The target is a bacterial YopX protein domain-containing protein.

Target sequence: MNIDDFNNNILANRWKERYANQPNDIKKKLDTFENSDYQLHIIKRKRIYPSVGDIFQLNPKDNICFYGIVVNTHINNINGDDLLVIMIFHNEVEIQDCVQRGIKEKDLLIPPQIVGKEYWTRGYFYNIGRFDGIMNVNNYGFYRIGKGKFVDEYGNVLNCEPELLGCSGVVTITGIAYQITQELIIRKII

Starting minibinder sequence: MEVTEKVIEIIWKYEGYIARYSEEEIKEDLRKLSIEELKQLLYAVQYSLGYLAAITRKVIKEKQ

Modelled complex:
Amino acid sequence: MNIDDFNNNILANRWKERYANQPNDIKKKLDTFENSDYQLHIIKRKRIYPSVGDIFQLNPKDNICFYGIVVNTHINNINGDDLLVIMIFHNEVEIQDCVQRGIKEKDLLIPPQIVGKEYWTRGYFYNIGRFDGIMNVNNYGFYRIGKGKFVDEYGNVLNCEPELLGCSGVVTITGIAYQITQELIIRKII
Amino acid sequence: MEVTEKVIEIIWKYEGYIARYSEEEIKEDLRKLSIEELKQLLYAVQYSLGYLAAITRKVIKEKQ
């Protein structure tokens, strides 16, 4: 195990800087939110396996929704089979425009995520449309915290940091909700 | 704050597929850590591994 590579955990270092720049009331909320403060609401369960280009809704609160798009499917890696890559966007952008011109970090509510189909079969993501055009989405990847490496969704090592950087691993429904809640707090939505 | 080998081993165990473990199994591993090691863990994963972060916060509360 290379401890020097791990101690250069770029995701933790970037979060520390971002946290340090927050007002004290925001820091307090980030330090103290509880299990009841984060979860995704069930919209409607569907026994589907999503396709590339599917646009879905998610609801972290009753009156708050966001939208995402499926950018890759049928991913098999050491962590599981039939995985998907998704992008979840701010409500201030149009998903179709973003995927046509190339997604920017500022377009995303949270970094790229690797998920399973259970988000749809358990009803947390609900498909509302589909982008049928050509998507210019090839500038993403994932950081392996334990190894200090950048990888694609298949586990192949990348030569450099991708523009859109998520965390490697299959994220749980609770894990996405936790990340979204942090963003909602920082953005003063909640 | 520099991350210890114990904390690195926890992250390596759980970062890929934490759903294969129950919350209680994860807590058992975390209870073996000191408060300082739990803070190191939380620092390392707080933004990126939300479920592990959530459980780490619970175990910190237990020890305080």

Binding has not been measured, and every structure and outcome described here is a computational prediction.

## Q46->I

Binder Q46, in helix 3, lies against target W15 and hydrogen-bonds through its backbone to target Q182. The Q46->I variant ranks lower than the parent sequence (the best design so far), which is retained. Isoleucine keeps both contacts, so these do not explain the result, although binder R57 loses its packing against target F33.

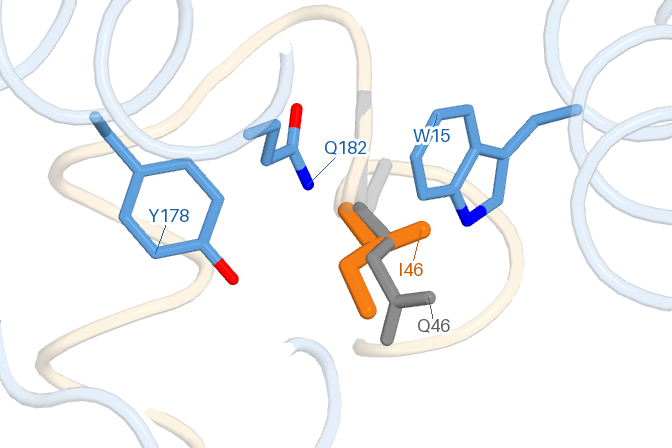
Q46->I with target W15, Y178 and Q182; the old side chain is gray, the new one orange and the target residues blue. These views use one predicted model apiece and draw its polar contacts as dashes; a bond that most other predictions lack is treated as absent in the text.

## V3->M and R57->L

Binder V3, in the N-terminal loop, contacts target F6 and N7, while R57 in helix 4 hydrogen-bonds to target Y178 and the backbone of L30 and F33. Together, V3->M and R57->L are predicted to destabilize the complex greatly. No reliable pose emerges. Leucine cannot form arginine's hydrogen bonds, but either replacement may be responsible.

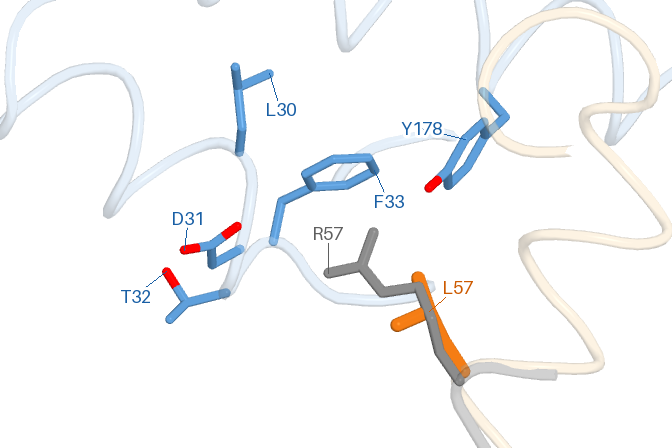
R57->L with target L30, F33 and Y178.

## E2->S and A53->F

E2->S alters a loop residue that grazes target N7, and A53->F a helix 4 residue resting on target Y178. By the model, this variant is far less likely to bind. Its placement is uncertain; phenylalanine may crowd Y178, though its effect is not isolated.

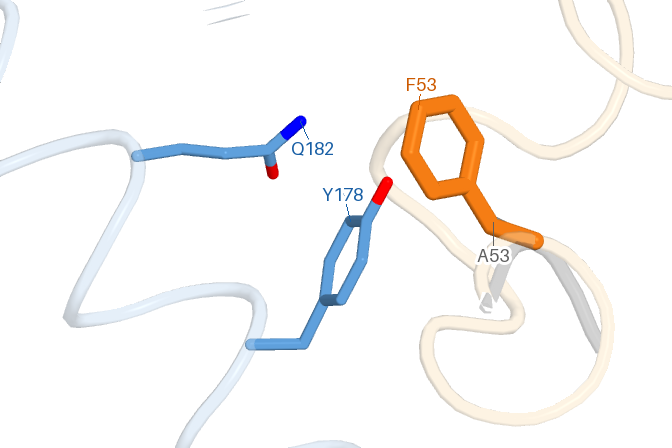
A53->F, superposed on the parent pose, with target Y178 and Q182.

## R57->M

R57->M removes the arginine that packs against target F33 and Y178 while hydrogen-bonding to the tyrosine and nearby backbone. The variant ranks lower. Methionine retains only the packing on Y178, and binder Y43 loses contact with target A12. A long nonpolar chain apparently cannot substitute for arginine's hydrogen-bond donors.

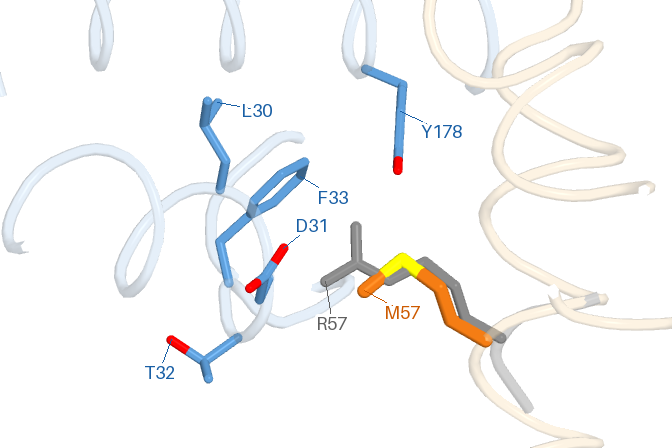
R57->M with target L30, F33 and Y178.

## Y47->F

In helix 3, binder Y47 sits against target W15 and P111 and hydrogen-bonds to E183. Deleting its hydroxyl through Y47->F is predicted to destabilize the complex. Phenylalanine keeps only the W15 contact, suggesting that the bond to E183 also helps seat the ring.

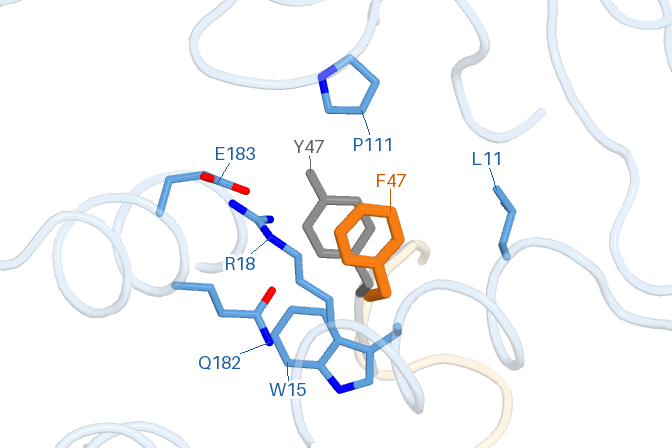
Y47->F with target W15, P111 and E183.

## S48->A

Binder S48 ends helix 3 and touches target C167. With S48->A, the design ranks far lower and cannot be placed reliably. That contact hardly explains so large an effect, although the serine hydroxyl might support the local backbone conformation.

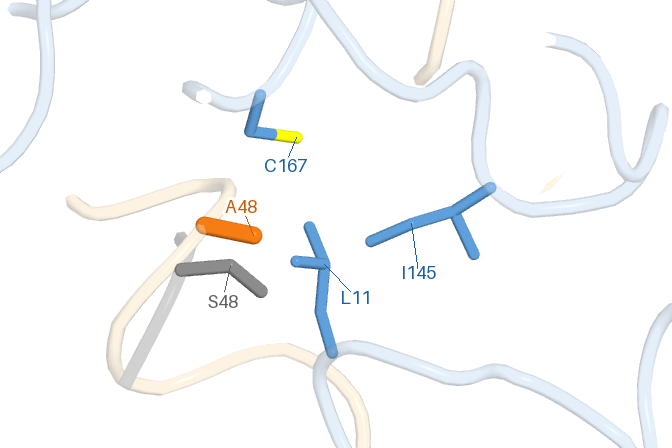
S48->A with target L11, I145 and C167.

## R57->H

R57->H puts a shorter polar residue where arginine links target Y178 to the L30 and F33 backbone. The model makes this variant less likely to bind. Histidine preserves both packing and hydrogen bonding with Y178, and binder W12 gains contact with target G146, but the bonds to the backbone disappear. Since methionine also loses them, arginine's reach to that backbone probably matters.

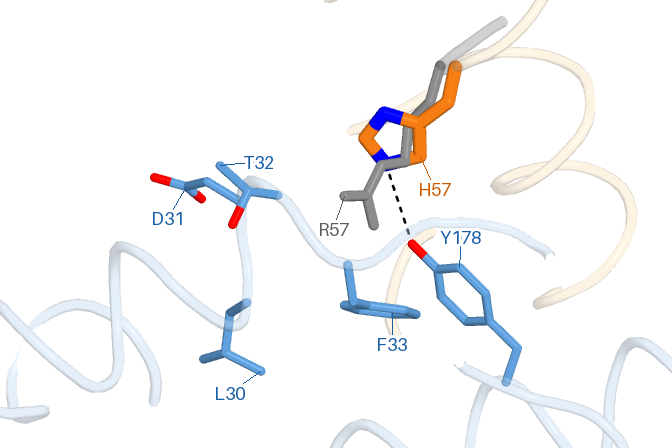
R57->H with target L30, F33 and Y178.

## E15->T and K58->N

Binder E15, in helix 1, hydrogen-bonds to the backbone of target I145 and G146, whereas K58 in helix 4 only brushes target N35. Combining E15->T with K58->N is predicted to destabilize the complex severely, leaving no dependable pose. Threonine is plausibly too short to reach the backbone amides, though K58->N may contribute.

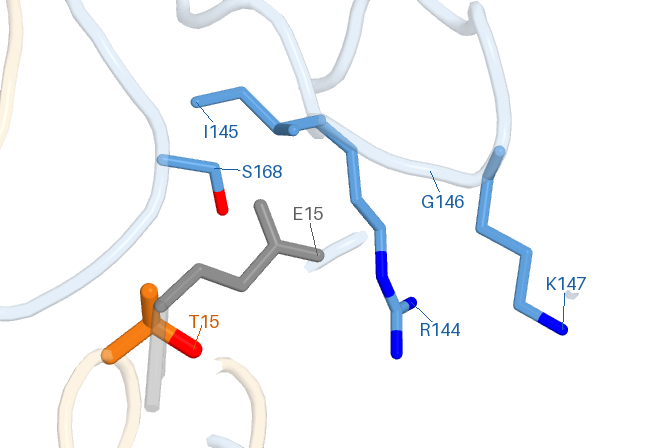
E15->T with target I145, G146 and K147.

## W12->R and E15->V

This variant pairs W12->R, at a helix 1 residue lying against target M1 and K147, with E15->V, at the glutamate bonded to target I145 and G146. It ranks far below the parent sequence, and its contacts are unresolved. Arginine could repel K147, and valine's side chain cannot accept hydrogen bonds; these possible causes cannot be separated.

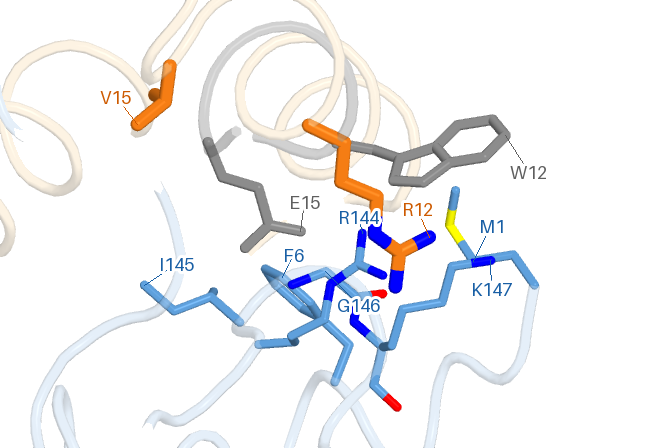
W12->R and E15->V, superposed on the parent pose, with target M1, I145, G146 and K147.

## V3->D and Y47->L

V3->D introduces a charge where valine meets target F6, and Y47->L removes the phenol that engages target W15, P111 and E183. Binding becomes much less likely, by the model. Without a trustworthy pose, both a poorly solvated aspartate and the missing tyrosine remain possible explanations.

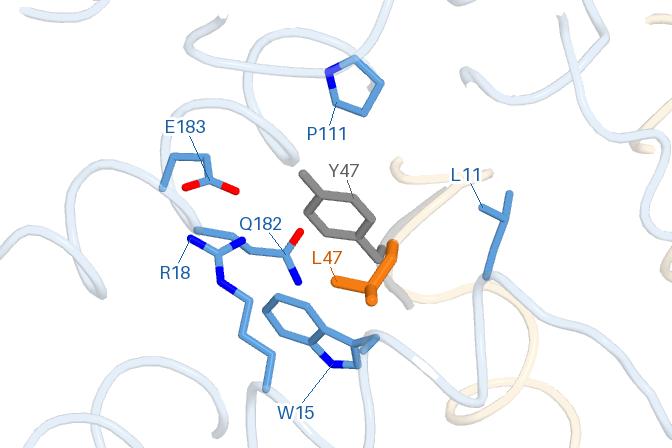
Y47->L, superposed on the parent pose, with target W15, P111 and E183.

## S48->W

S48->W exchanges the small residue beside target C167 for a bulky aromatic one. The replacement is predicted to destabilize the complex strongly, and the binder's position is undetermined. Crowding is plausible, but alanine also ranks far lower, so the site may require serine's hydroxyl as well as its small size.

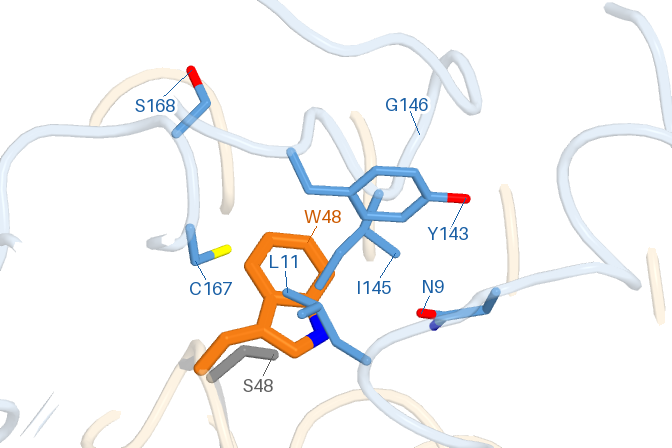
S48->W, superposed on the parent pose, with target L11, I145 and C167.

## E2->Y and I11->F

Binder E2 lies at the margin near target N7, while I11 in helix 1 contacts target F6 and I145. The variant carrying E2->Y and I11->F ranks much lower. No pose is well supported. A rigid ring may fit poorly between F6 and I145, although a cost from the tyrosine cannot be excluded.

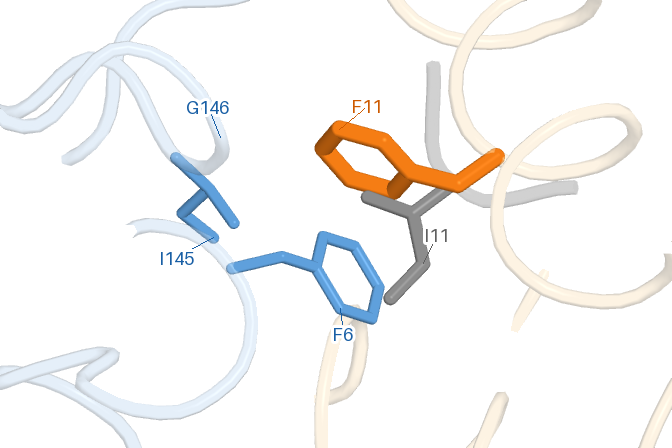
I11->F with target F6, I145 and G146.

## Y17->Q and Q46->M

Y17->Q changes a loop residue in slight contact with target N79, and Q46->M changes the neighbor of target W15 and Q182. By the model, the resulting design is far less likely to bind. It yields no reliable contacts to explain why, or to show which replacement matters.

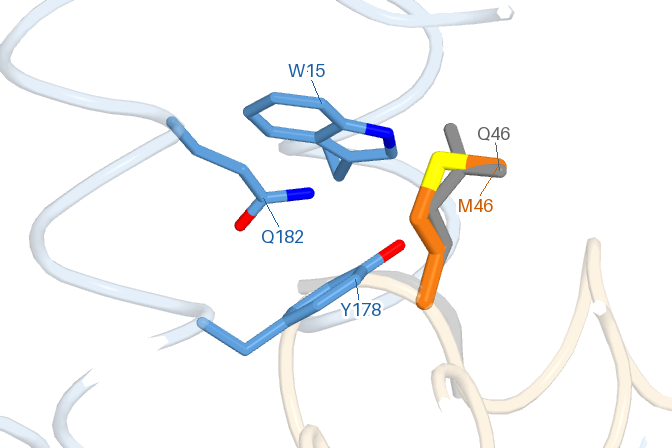
Q46->M with target W15, Y178 and Q182.

## I8->A

Binder I8, in helix 1, packs against target M1, I3 and F6. Shortening it through I8->A gives a variant that ranks higher and becomes the parent sequence. Alanine touches only F6, but binder E5 now meets target I3, and binder E15 packs against target I145. The smaller side chain may let the helix settle more favorably against the target.

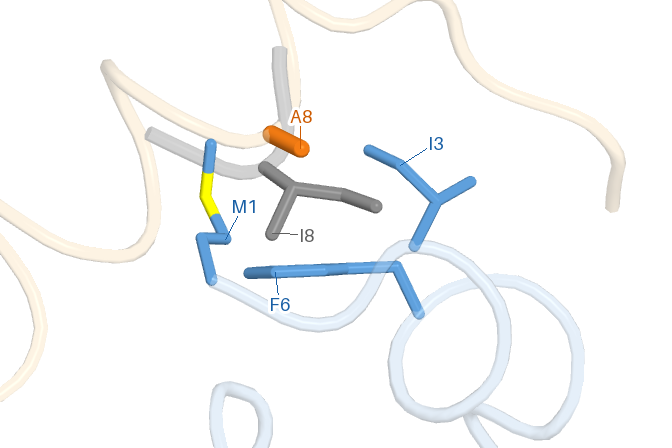
I8->A with target M1, I3 and F6.

## E5->R

E5->R reverses the charge of the helix 1 residue that now rests on target I3. This replacement is predicted to stabilize the complex and is carried forward with I8->A. Arginine only skims target M1 and I3, so direct contacts do not account for the gain; longer-range electrostatics may play a part.

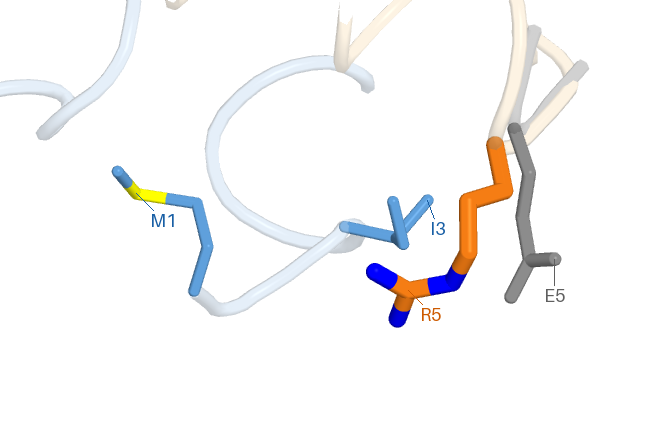
E5->R with target M1 and I3.

## A8->K

A8->K places a long, charged side chain where alanine touches target F6. The variant ranks far lower, so A8 stays. Although no pose can be trusted, the preference for alanine over both isoleucine and lysine suggests limited room, with a further penalty for charge on a nonpolar surface.

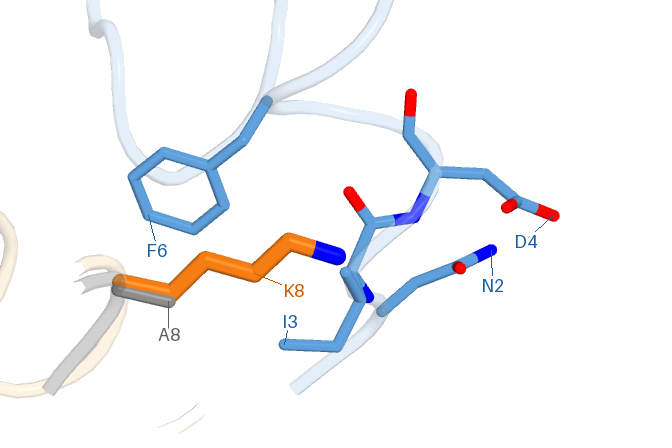
A8->K, superposed on the parent pose, with target I3, D4 and F6.

## Y43->W and K58->Q

Binder Y43, in helix 3, contacts target A12 and K16 and hydrogen-bonds to N13, while binder K58 lightly touches target N35. With Y43->W and K58->Q, the design is more likely to bind, by the model, and both replacements are kept.

Tryptophan gives up the N13 bond and lies against target W15, K16 and Y19, whereas Q58 remains peripheral, near target N35 and Y38. The backbone of binder M1 gains hydrogen bonds to target N7 and N13, and binder Y47 reaches target Q179. Binder L49 and Y51 lose contact with target I145 and T172, respectively. Broader aromatic packing is a plausible source of the gain, but neither replacement is tested alone.

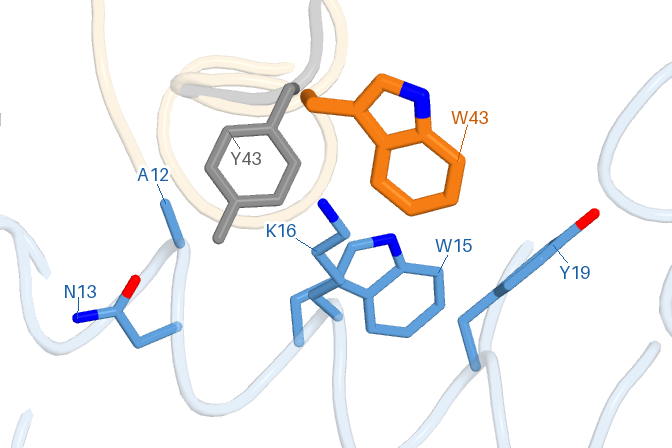
Y43->W with target N13, W15, K16 and Y19.

## The final design and the target's preferences

The best design carries E5->R, I8->A, Y43->W and K58->Q. It ranks far higher than the starting sequence, and its interface is predicted with confidence.

Final sequence: MEVTRKVAEIIWKYEGYIARYSEEEIKEDLRKLSIEELKQLLWAVQYSLGYLAAITRQVIKEKQ

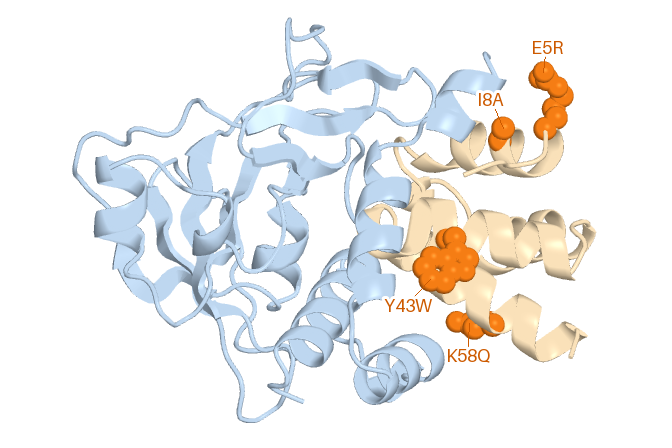
The final complex, with the target pale blue, the binder pale orange and the side chains that differ from the start as orange spheres.

Along binder helix 1, the predictions favor a nonpolar face against target M1, F6 and I145, formed by a small alanine at position 8 together with I11 and W12. Nearby, E15 hydrogen-bonds to the target backbone, and arginine is preferred to glutamate at position 5. In helix 3, they favor glutamine at 46, tyrosine at 47 to span target W15 and E183, and serine at 48 beside target C167, with tryptophan at 43 near target W15 and Y19. In helix 4, arginine at 57 offers the length and donors to reach the target backbone, while alanine at 53 lies against target Y178. The evidence for positions 11, 12, 15, 43 and 53 is less direct, since they change only in paired replacements.

The predictions argue against bulk or positive charge at binder position 8, against alanine or tryptophan at 48, and against sacrificing the hydrogen bonds of Y47 or R57. Added hydrophobic bulk appears useful only where the target has room for it and no important polar interaction is lost.